Biochemist: A proline sitting within a helix marks this site on a stress responsive protein from Pseudomonadota, and our binder is a nanobody, numbered sequentially like its target.

The target sequence, possibly a single domain, is: MIKHIVLWRLKNKADVARVKQELESMRGKIPGLLSLEVGVNFAESSPVDLGLYTEFSDRAALNAYSDHPVHVPVKQAVGGLIQDRWVLDYEV

The starting nanobody is: DVQLQESGGGLVQAGGSLRLSCAASGSISDFYMVGWWRQAPGKEREFVARILDDGSTLLADSVKGRFTISIDSAENTLALQMNRLKPEDTAVYYCFAYDEAVYWGQGTQVTVSS

Modelled complex:
């Protein structure tokens, strides 16, 4: 089981709902993407605005996700809204 | 066994318009996502536009305001209206459909002369 976690700071916090909606459109639509959750930060001291938690069957599924035709349009829709991005990938 | 066939490509002057069509052997409404990608010489294939099964549309930033994507349910065709064409739009345009598998058309050449 592969976990892929991405955290973002947005250029404008008003875009959080749009980014969340675009990310959630991928749920259940990509082979090997087993789980998708988008969380909006509520902690005042955190630099992060929202995060994506995903689970993949294996590393091959995670690699195929990167350029998947469902994912590429989402990356393009949200990419200009992102100020900072941090990634954590781990296996359990 | 989905077959996709593009039409409407050709040579056009900068500032002109073209309309691409894509016919599918099955019902277009059966796909989660349908759309258009393009590939310029020496470059990777890039996203242009798509429609989801809920009707929502998305266009690449490079074509927003100039291109429109639509489905004609009666004709079972996907269309791309391309206005105010630029030389940078020169590419082979591919129709695609997705529902667990990706299906590509053969491509239609669009050439925009300066």

Structural biologist: That proline is the target's Pro73, near a loop carrying His68, Pro69 and Val70, and another carrying Gly28, Lys29 and Pro31. However believable, all the structures and binding effects here are computed, not measured.

Biochemist: With the starting design as the reference, what happens when nanobody Met33 goes to Phe and Tyr98 to Gln?

Structural biologist: Met33, in CDR1, rests on target Pro69 and Val70. Tyr98, in CDR3, lies against target His68 and Val70, hydrogen-bonding to His68 and the Lys29 backbone. Computed binding goes down sharply, and no reliable pose emerges. Losing so connected a tyrosine could explain it, but Phe33 may contribute.

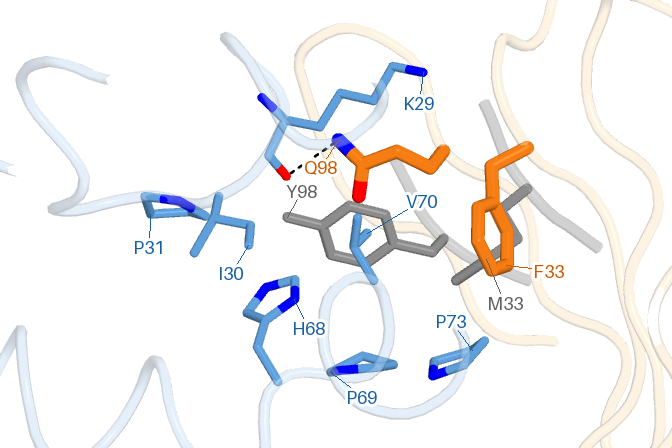
Tyr98 to Gln and Met33 to Phe near target His68 and Val70, with old side chains gray, new ones orange and target residues blue. In every panel, a dashed line is a polar contact in that particular model; the discussion ignores those that don't recur across predictions.

Biochemist: And Tyr98 to Arg, with Leu58 to Phe?

Structural biologist: Besides Tyr98, this replaces a CDR2 leucine covering target Pro73 and Ala77. The candidate is predicted to bind far more weakly, its position uncertain. Arginine might be unwelcome beside target Lys29, though neither change is isolated.

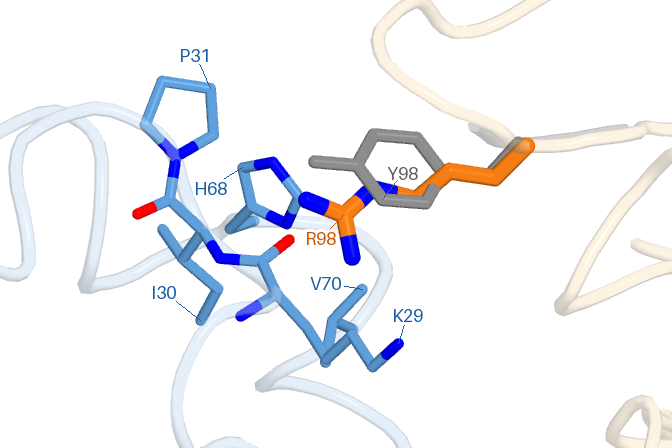
Tyr98 to Arg, overlaid on the reference pose, near target Lys29 and His68.

Biochemist: What about Arg50 to Lys and Leu58 to Val?

Structural biologist: Both CDR2 residues lean on target Pro73. Computed binding falls steeply, leaving no trustworthy pose. Charge and hydrophobicity are preserved, so shorter reach may be the trouble.

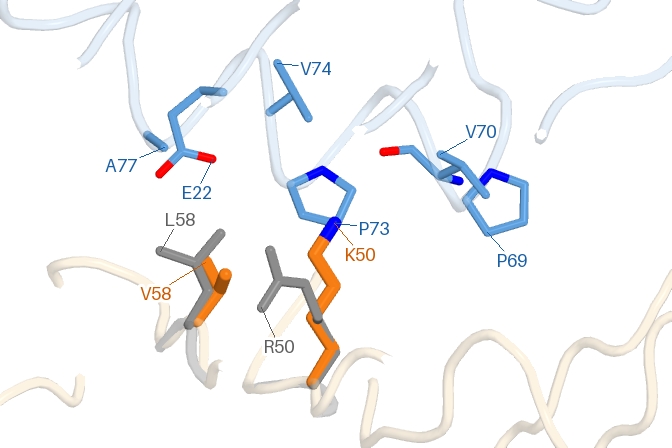
Arg50 to Lys and Leu58 to Val, overlaid on the reference pose, near target Pro73 and Ala77.

Biochemist: Arg50 to Phe alone?

Structural biologist: The arginine's only contact is target Pro73. With phenylalanine, predicted binding is much weaker and the docking unresolved. Aromatic rings often stack well on proline, so this is unexpected.

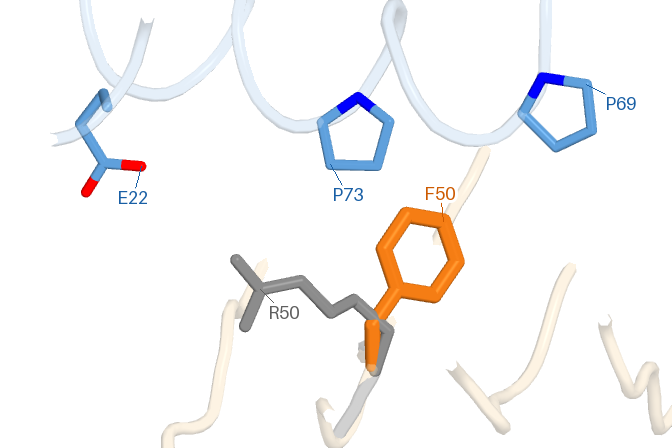
Arg50 to Phe, overlaid on the reference pose, near target Pro73.

Biochemist: How about Leu58 to Arg with Phe96 to Asn?

Structural biologist: Leu58 spans target Pro73 and Ala77, while Phe96, in CDR3, grazes target Pro69. Computed binding goes down a long way, without a dependable pose. Both changes put polar groups by nonpolar surface, a plausible cost.

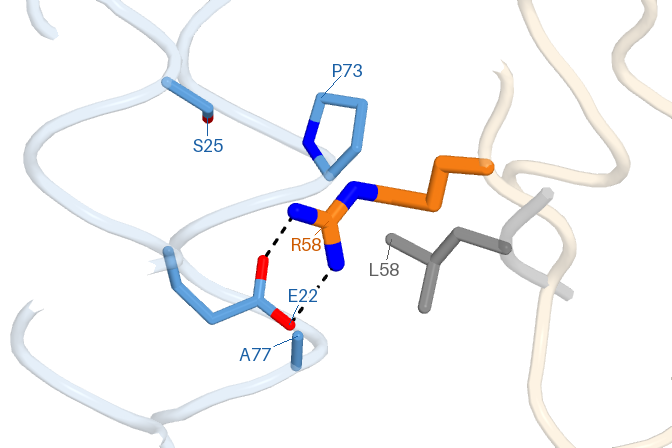
Leu58 to Arg near target Pro73 and Ala77.

Biochemist: Met33 to Leu, together with Ser56 to Gly?

Structural biologist: Met33 touches target Pro69 and Val70; Ser56, in CDR2, has no lasting partner. This pair is predicted to bind far more weakly, with no clear placement. Glycine could loosen the loop, or leucine fit poorly here.

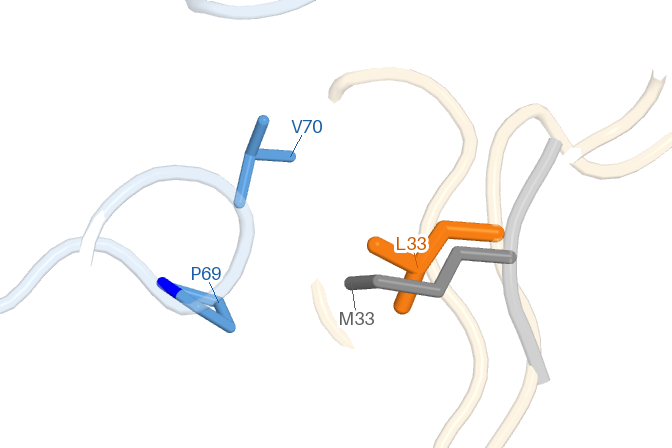
Met33 to Leu near target Pro69 and Val70.

Biochemist: Suppose Arg50 goes to Leu.

Structural biologist: That replaces the side chain against target Pro73. Computed binding drops heavily and the pose is undetermined, suggesting that hydrophobicity alone is insufficient.

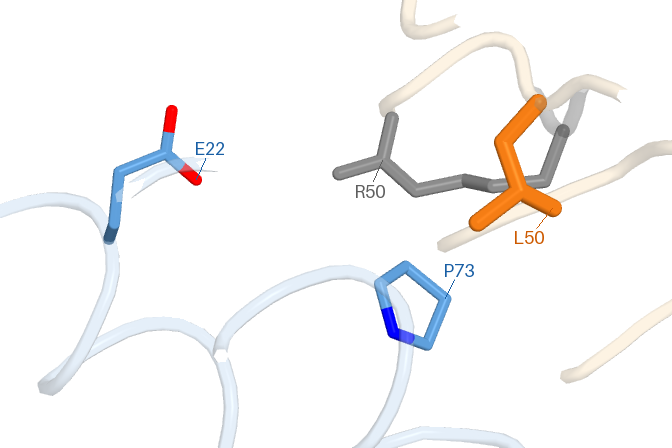
Arg50 to Leu near target Glu22 and Pro73.

Biochemist: And Arg50 to Lys with Phe96 to Lys?

Structural biologist: Arg50 meets target Pro73, and Phe96 brushes target Pro69. Much weaker binding is predicted, with no credible arrangement. Burying a charge at 96 could be costly, so lysine at 50 cannot be judged separately.

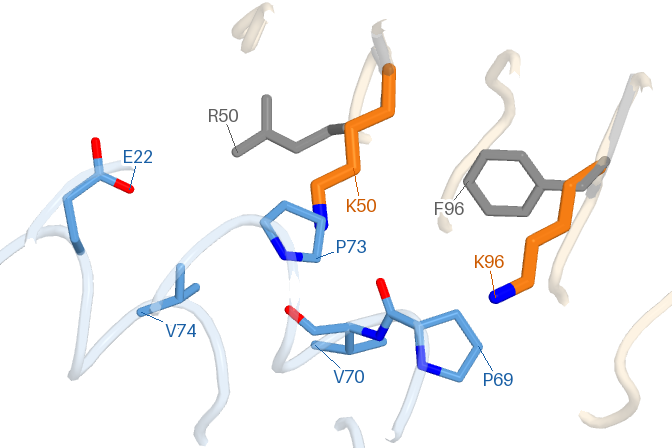
Arg50 to Lys and Phe96 to Lys, overlaid on the reference pose, near target Pro69 and Pro73.

Biochemist: What of Arg50 to Tyr plus Leu58 to Met?

Structural biologist: The originals share target Pro73, with Leu58 also reaching Ala77. Computed binding goes far down, and the complex is poorly defined. Either change might disturb the fit around the proline.

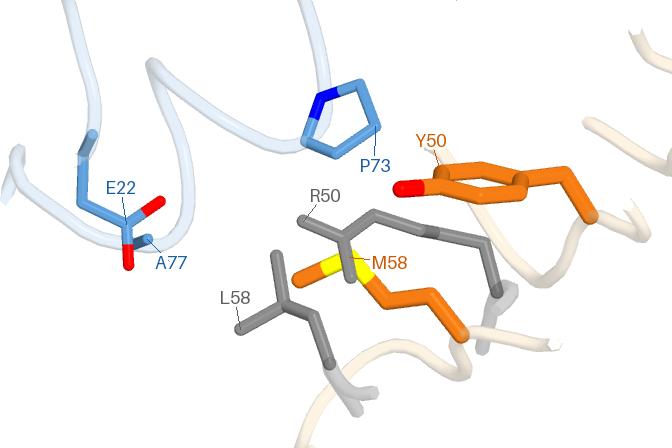
Arg50 to Tyr and Leu58 to Met near target Pro73 and Ala77.

Biochemist: Arg50 to Met?

Structural biologist: Again the contact in question is target Pro73. The candidate is predicted to bind much more weakly and finds no settled pose. A long, flexible chain apparently cannot stand in for arginine.

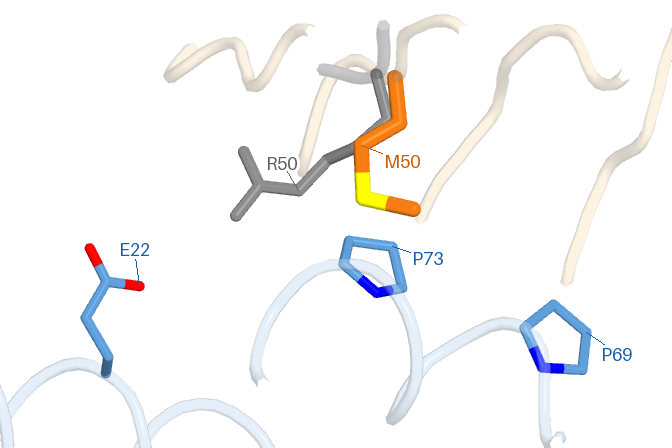
Arg50 to Met near target Pro69 and Pro73.

Biochemist: What does Leu52 to Ser do?

Structural biologist: This CDR2 leucine has no persistent target contact. Computed binding goes down. Serine has none either, but nanobody Tyr32 loses its hydrogen bond to the target Ser25 backbone and its contact with Val70, and nanobody Val102 leaves Pro69. Target Lys29 gains a salt bridge from Asp53 and packing from Tyr98, evidently too little compensation. Leu52 may support the neighbouring loops.

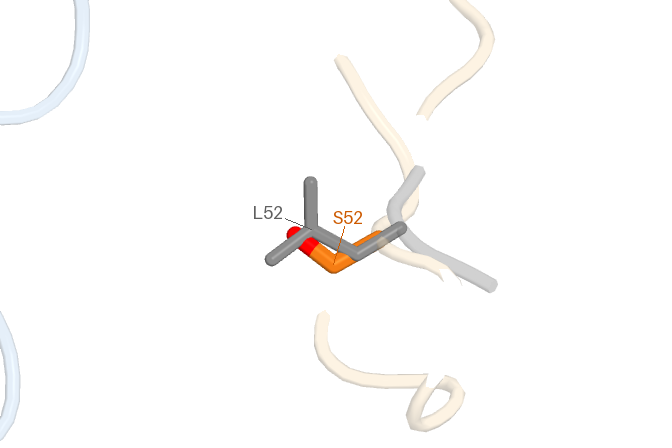
Leu52 to Ser, with no target residue close enough to draw.

Biochemist: And Arg50 to Tyr by itself?

Structural biologist: Leu58 stays, so only the arginine on target Pro73 is replaced. Predicted binding is far weaker, with no convincing pose. Tyrosine thus suffices for a loss like that seen alongside Met58.

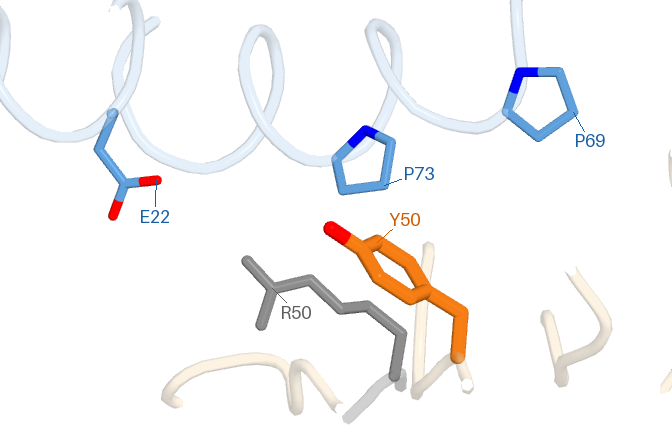
Arg50 to Tyr near target Pro69 and Pro73.

Biochemist: Arg50 to Thr?

Structural biologist: This puts a short polar residue where arginine meets target Pro73. Down goes computed binding, by a wide margin, and the placement is unreliable. Arginine's length and guanidinium group may matter together, but its lone contact doesn't explain such sensitivity.

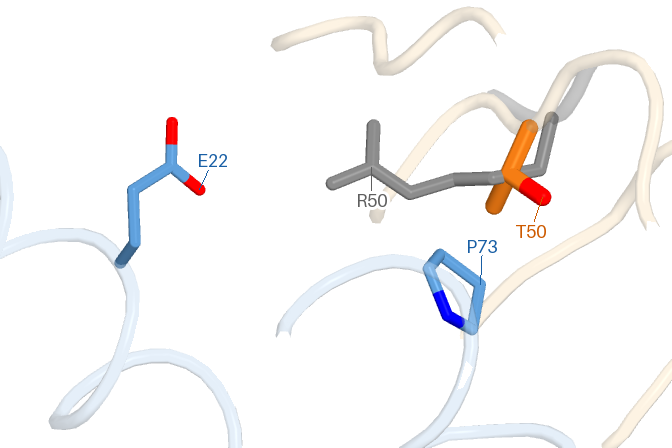
Arg50 to Thr near target Glu22 and Pro73.

Biochemist: What about Glu100 to Tyr?

Structural biologist: Glu100, in CDR3, only skims target Pro31. The candidate is predicted to bind more tightly and becomes the reference. Tyr100 hydrogen-bonds to the target Gly28 backbone and lies along Lys29, probably helping by pairing a broad ring with a polar tip.

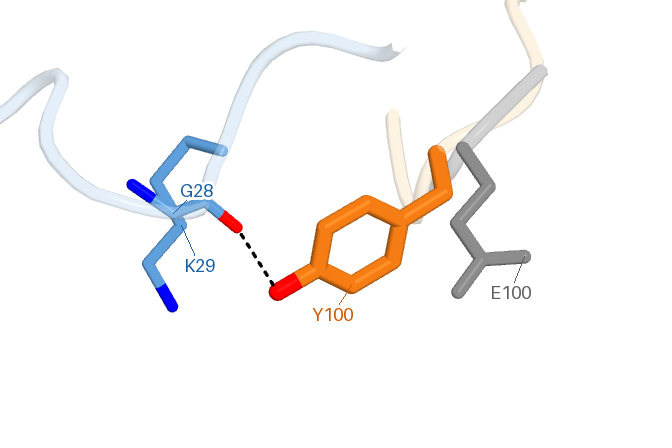
Glu100 to Tyr near target Gly28 and Lys29.

Biochemist: On that background, Tyr98 to Trp?

Structural biologist: Tyr98 hydrogen-bonds to target His68 and the Lys29 backbone while touching Val70. Computed binding plunges, and no firm pose remains. Tryptophan is aromatic but bulkier and lacks the hydroxyl; like glutamine and arginine, it presumably cannot reproduce tyrosine's geometry.

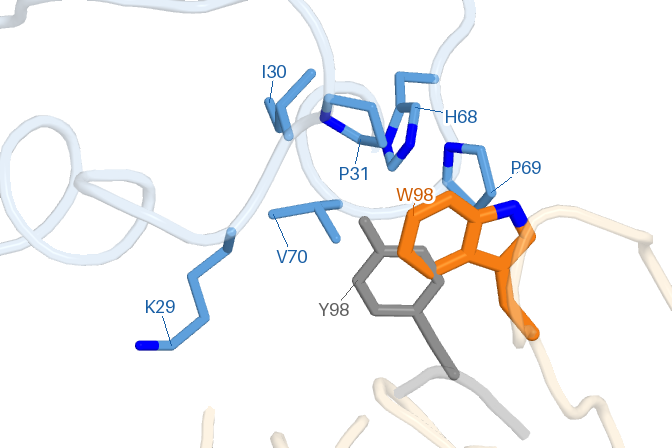
Tyr98 to Trp near target Lys29, His68 and Val70.

Biochemist: Phe96 to Leu?

Structural biologist: In the current reference, Phe96 sits against target Pro69. Computed binding goes up, so this change is kept alongside Tyr100. Leucine retains that contact, while nanobody framework residue Trp37 shifts from target Val72 to Pro73. A smaller, still hydrophobic side chain may let the surfaces settle together.

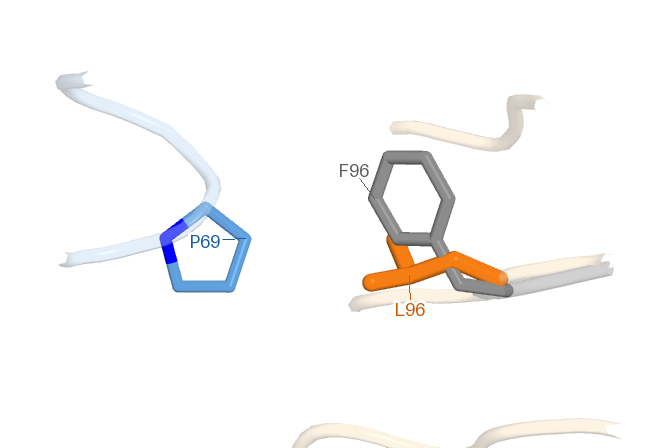
Phe96 to Leu near target Pro69.

Biochemist: How do Tyr32 to Leu and Met33 to Leu fare together?

Structural biologist: In CDR1, Tyr32 hydrogen-bonds to the target Ser25 backbone and touches Lys29 and Val70; Met33 covers Pro69 and Val70. Tighter binding is predicted, making this the reference. Leu32 just brushes Lys29 and Leu33 keeps Val70, while nanobody Asp53 forms a salt bridge with Lys29 and Tyr100 reaches target Pro31. Those gains may outweigh the lost contacts, but neither change earns separate credit. Leu33 also appeared in the much weaker Gly56 candidate, so context seems to matter.

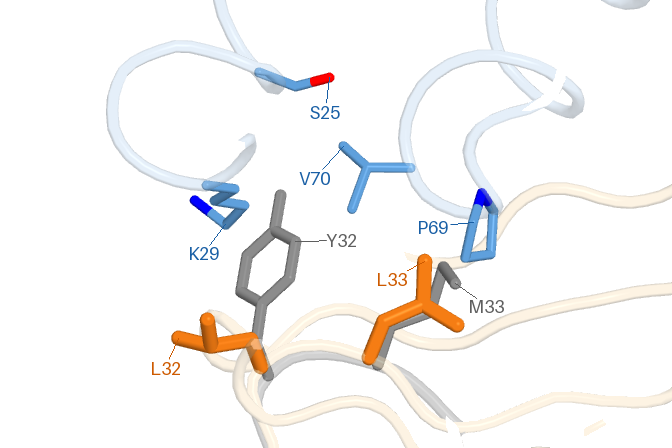
Tyr32 to Leu and Met33 to Leu near target Ser25, Lys29 and Val70.

Biochemist: And Leu58 to Gln?

Structural biologist: Leu58 still covers target Pro73 and Ala77. The candidate is predicted to bind far more weakly. Gln58 touches Pro73 and hydrogen-bonds to its backbone, and nanobody Asp61 gains a backbone hydrogen bond to target Gln76, but the Ala77 contact and Asp53's salt bridge vanish. New hydrogen bonds must pay for displacing water, and these probably cannot offset the losses.

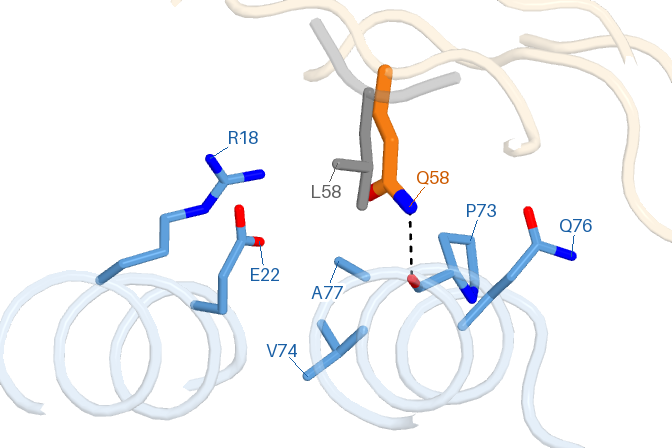
Leu58 to Gln near target Pro73, Gln76 and Ala77.

Biochemist: Leu52 to Tyr, with Leu96 to Val?

Structural biologist: Leu52 now lightly touches target Ser25, and Leu96 rests on Pro69. Computed binding goes down substantially. Tyr52 hydrogen-bonds to Ser25 and lies against Lys29, whose salt bridge with Asp53 disappears. Val96 loses Pro69, although nanobody Tyr98 picks it up and Trp37 regains target Val72. Tyrosine may displace the bridge, or valine be too short; the two effects are inseparable.

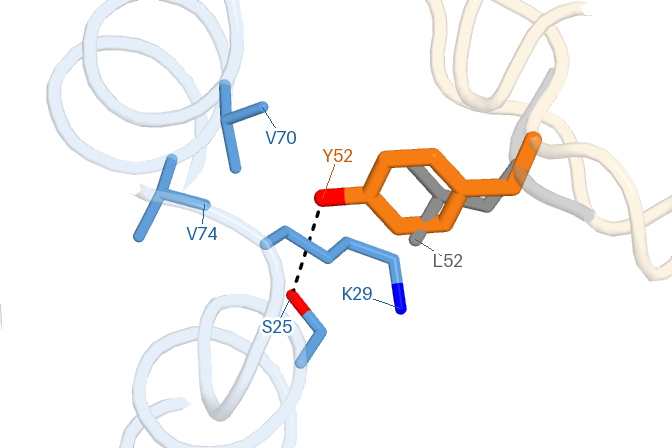
Leu52 to Tyr near target Ser25 and Lys29.

Biochemist: Which design comes out best overall?

Structural biologist: The one carrying Tyr32 to Leu, Met33 to Leu, Phe96 to Leu and Glu100 to Tyr. It is predicted to bind far more tightly than the start, with a confidently modelled interface.

Its sequence is: DVQLQESGGGLVQAGGSLRLSCAASGSISDFLLVGWWRQAPGKEREFVARILDDGSTLLADSVKGRFTISIDSAENTLALQMNRLKPEDTAVYYCLAYDYAVYWGQGTQVTVSS

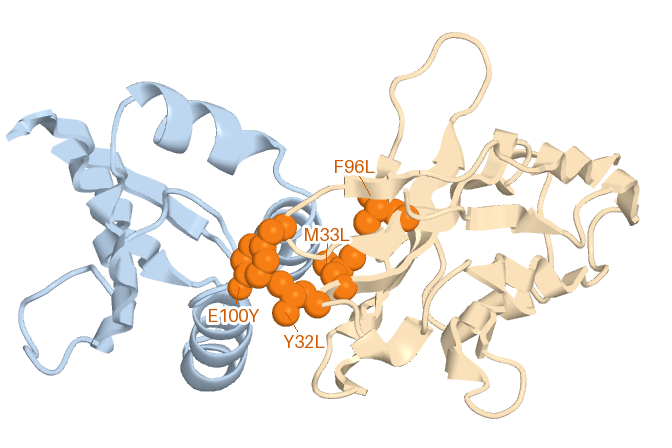
The final complex, with the target pale blue, the nanobody pale orange and changed side chains as orange spheres.

Biochemist: So what does this target want from a binder?

Structural biologist: The predictions favor covering its prolines and anchoring its Lys29 loop. Target Pro73 is enclosed by nanobody Trp37, Phe47, Arg50 and Leu58, with arginine preferred at 50 and leucine at 58. Target Pro69 takes hydrophobic contacts from Trp37, Val102 and a medium-sized Leu96, while Val70 meets Leu33, introduced with Leu32. Tyrosines at 98 and 100 combine packing with hydrogen bonds to the loop's backbone, and Asp53 pairs with Lys29, though that bridge alone guarantees nothing. The predictions argue against replacing Arg50 or Tyr98, making 58 polar, shrinking Leu52 to serine, or trading snug nonpolar packing for extra hydrogen bonds.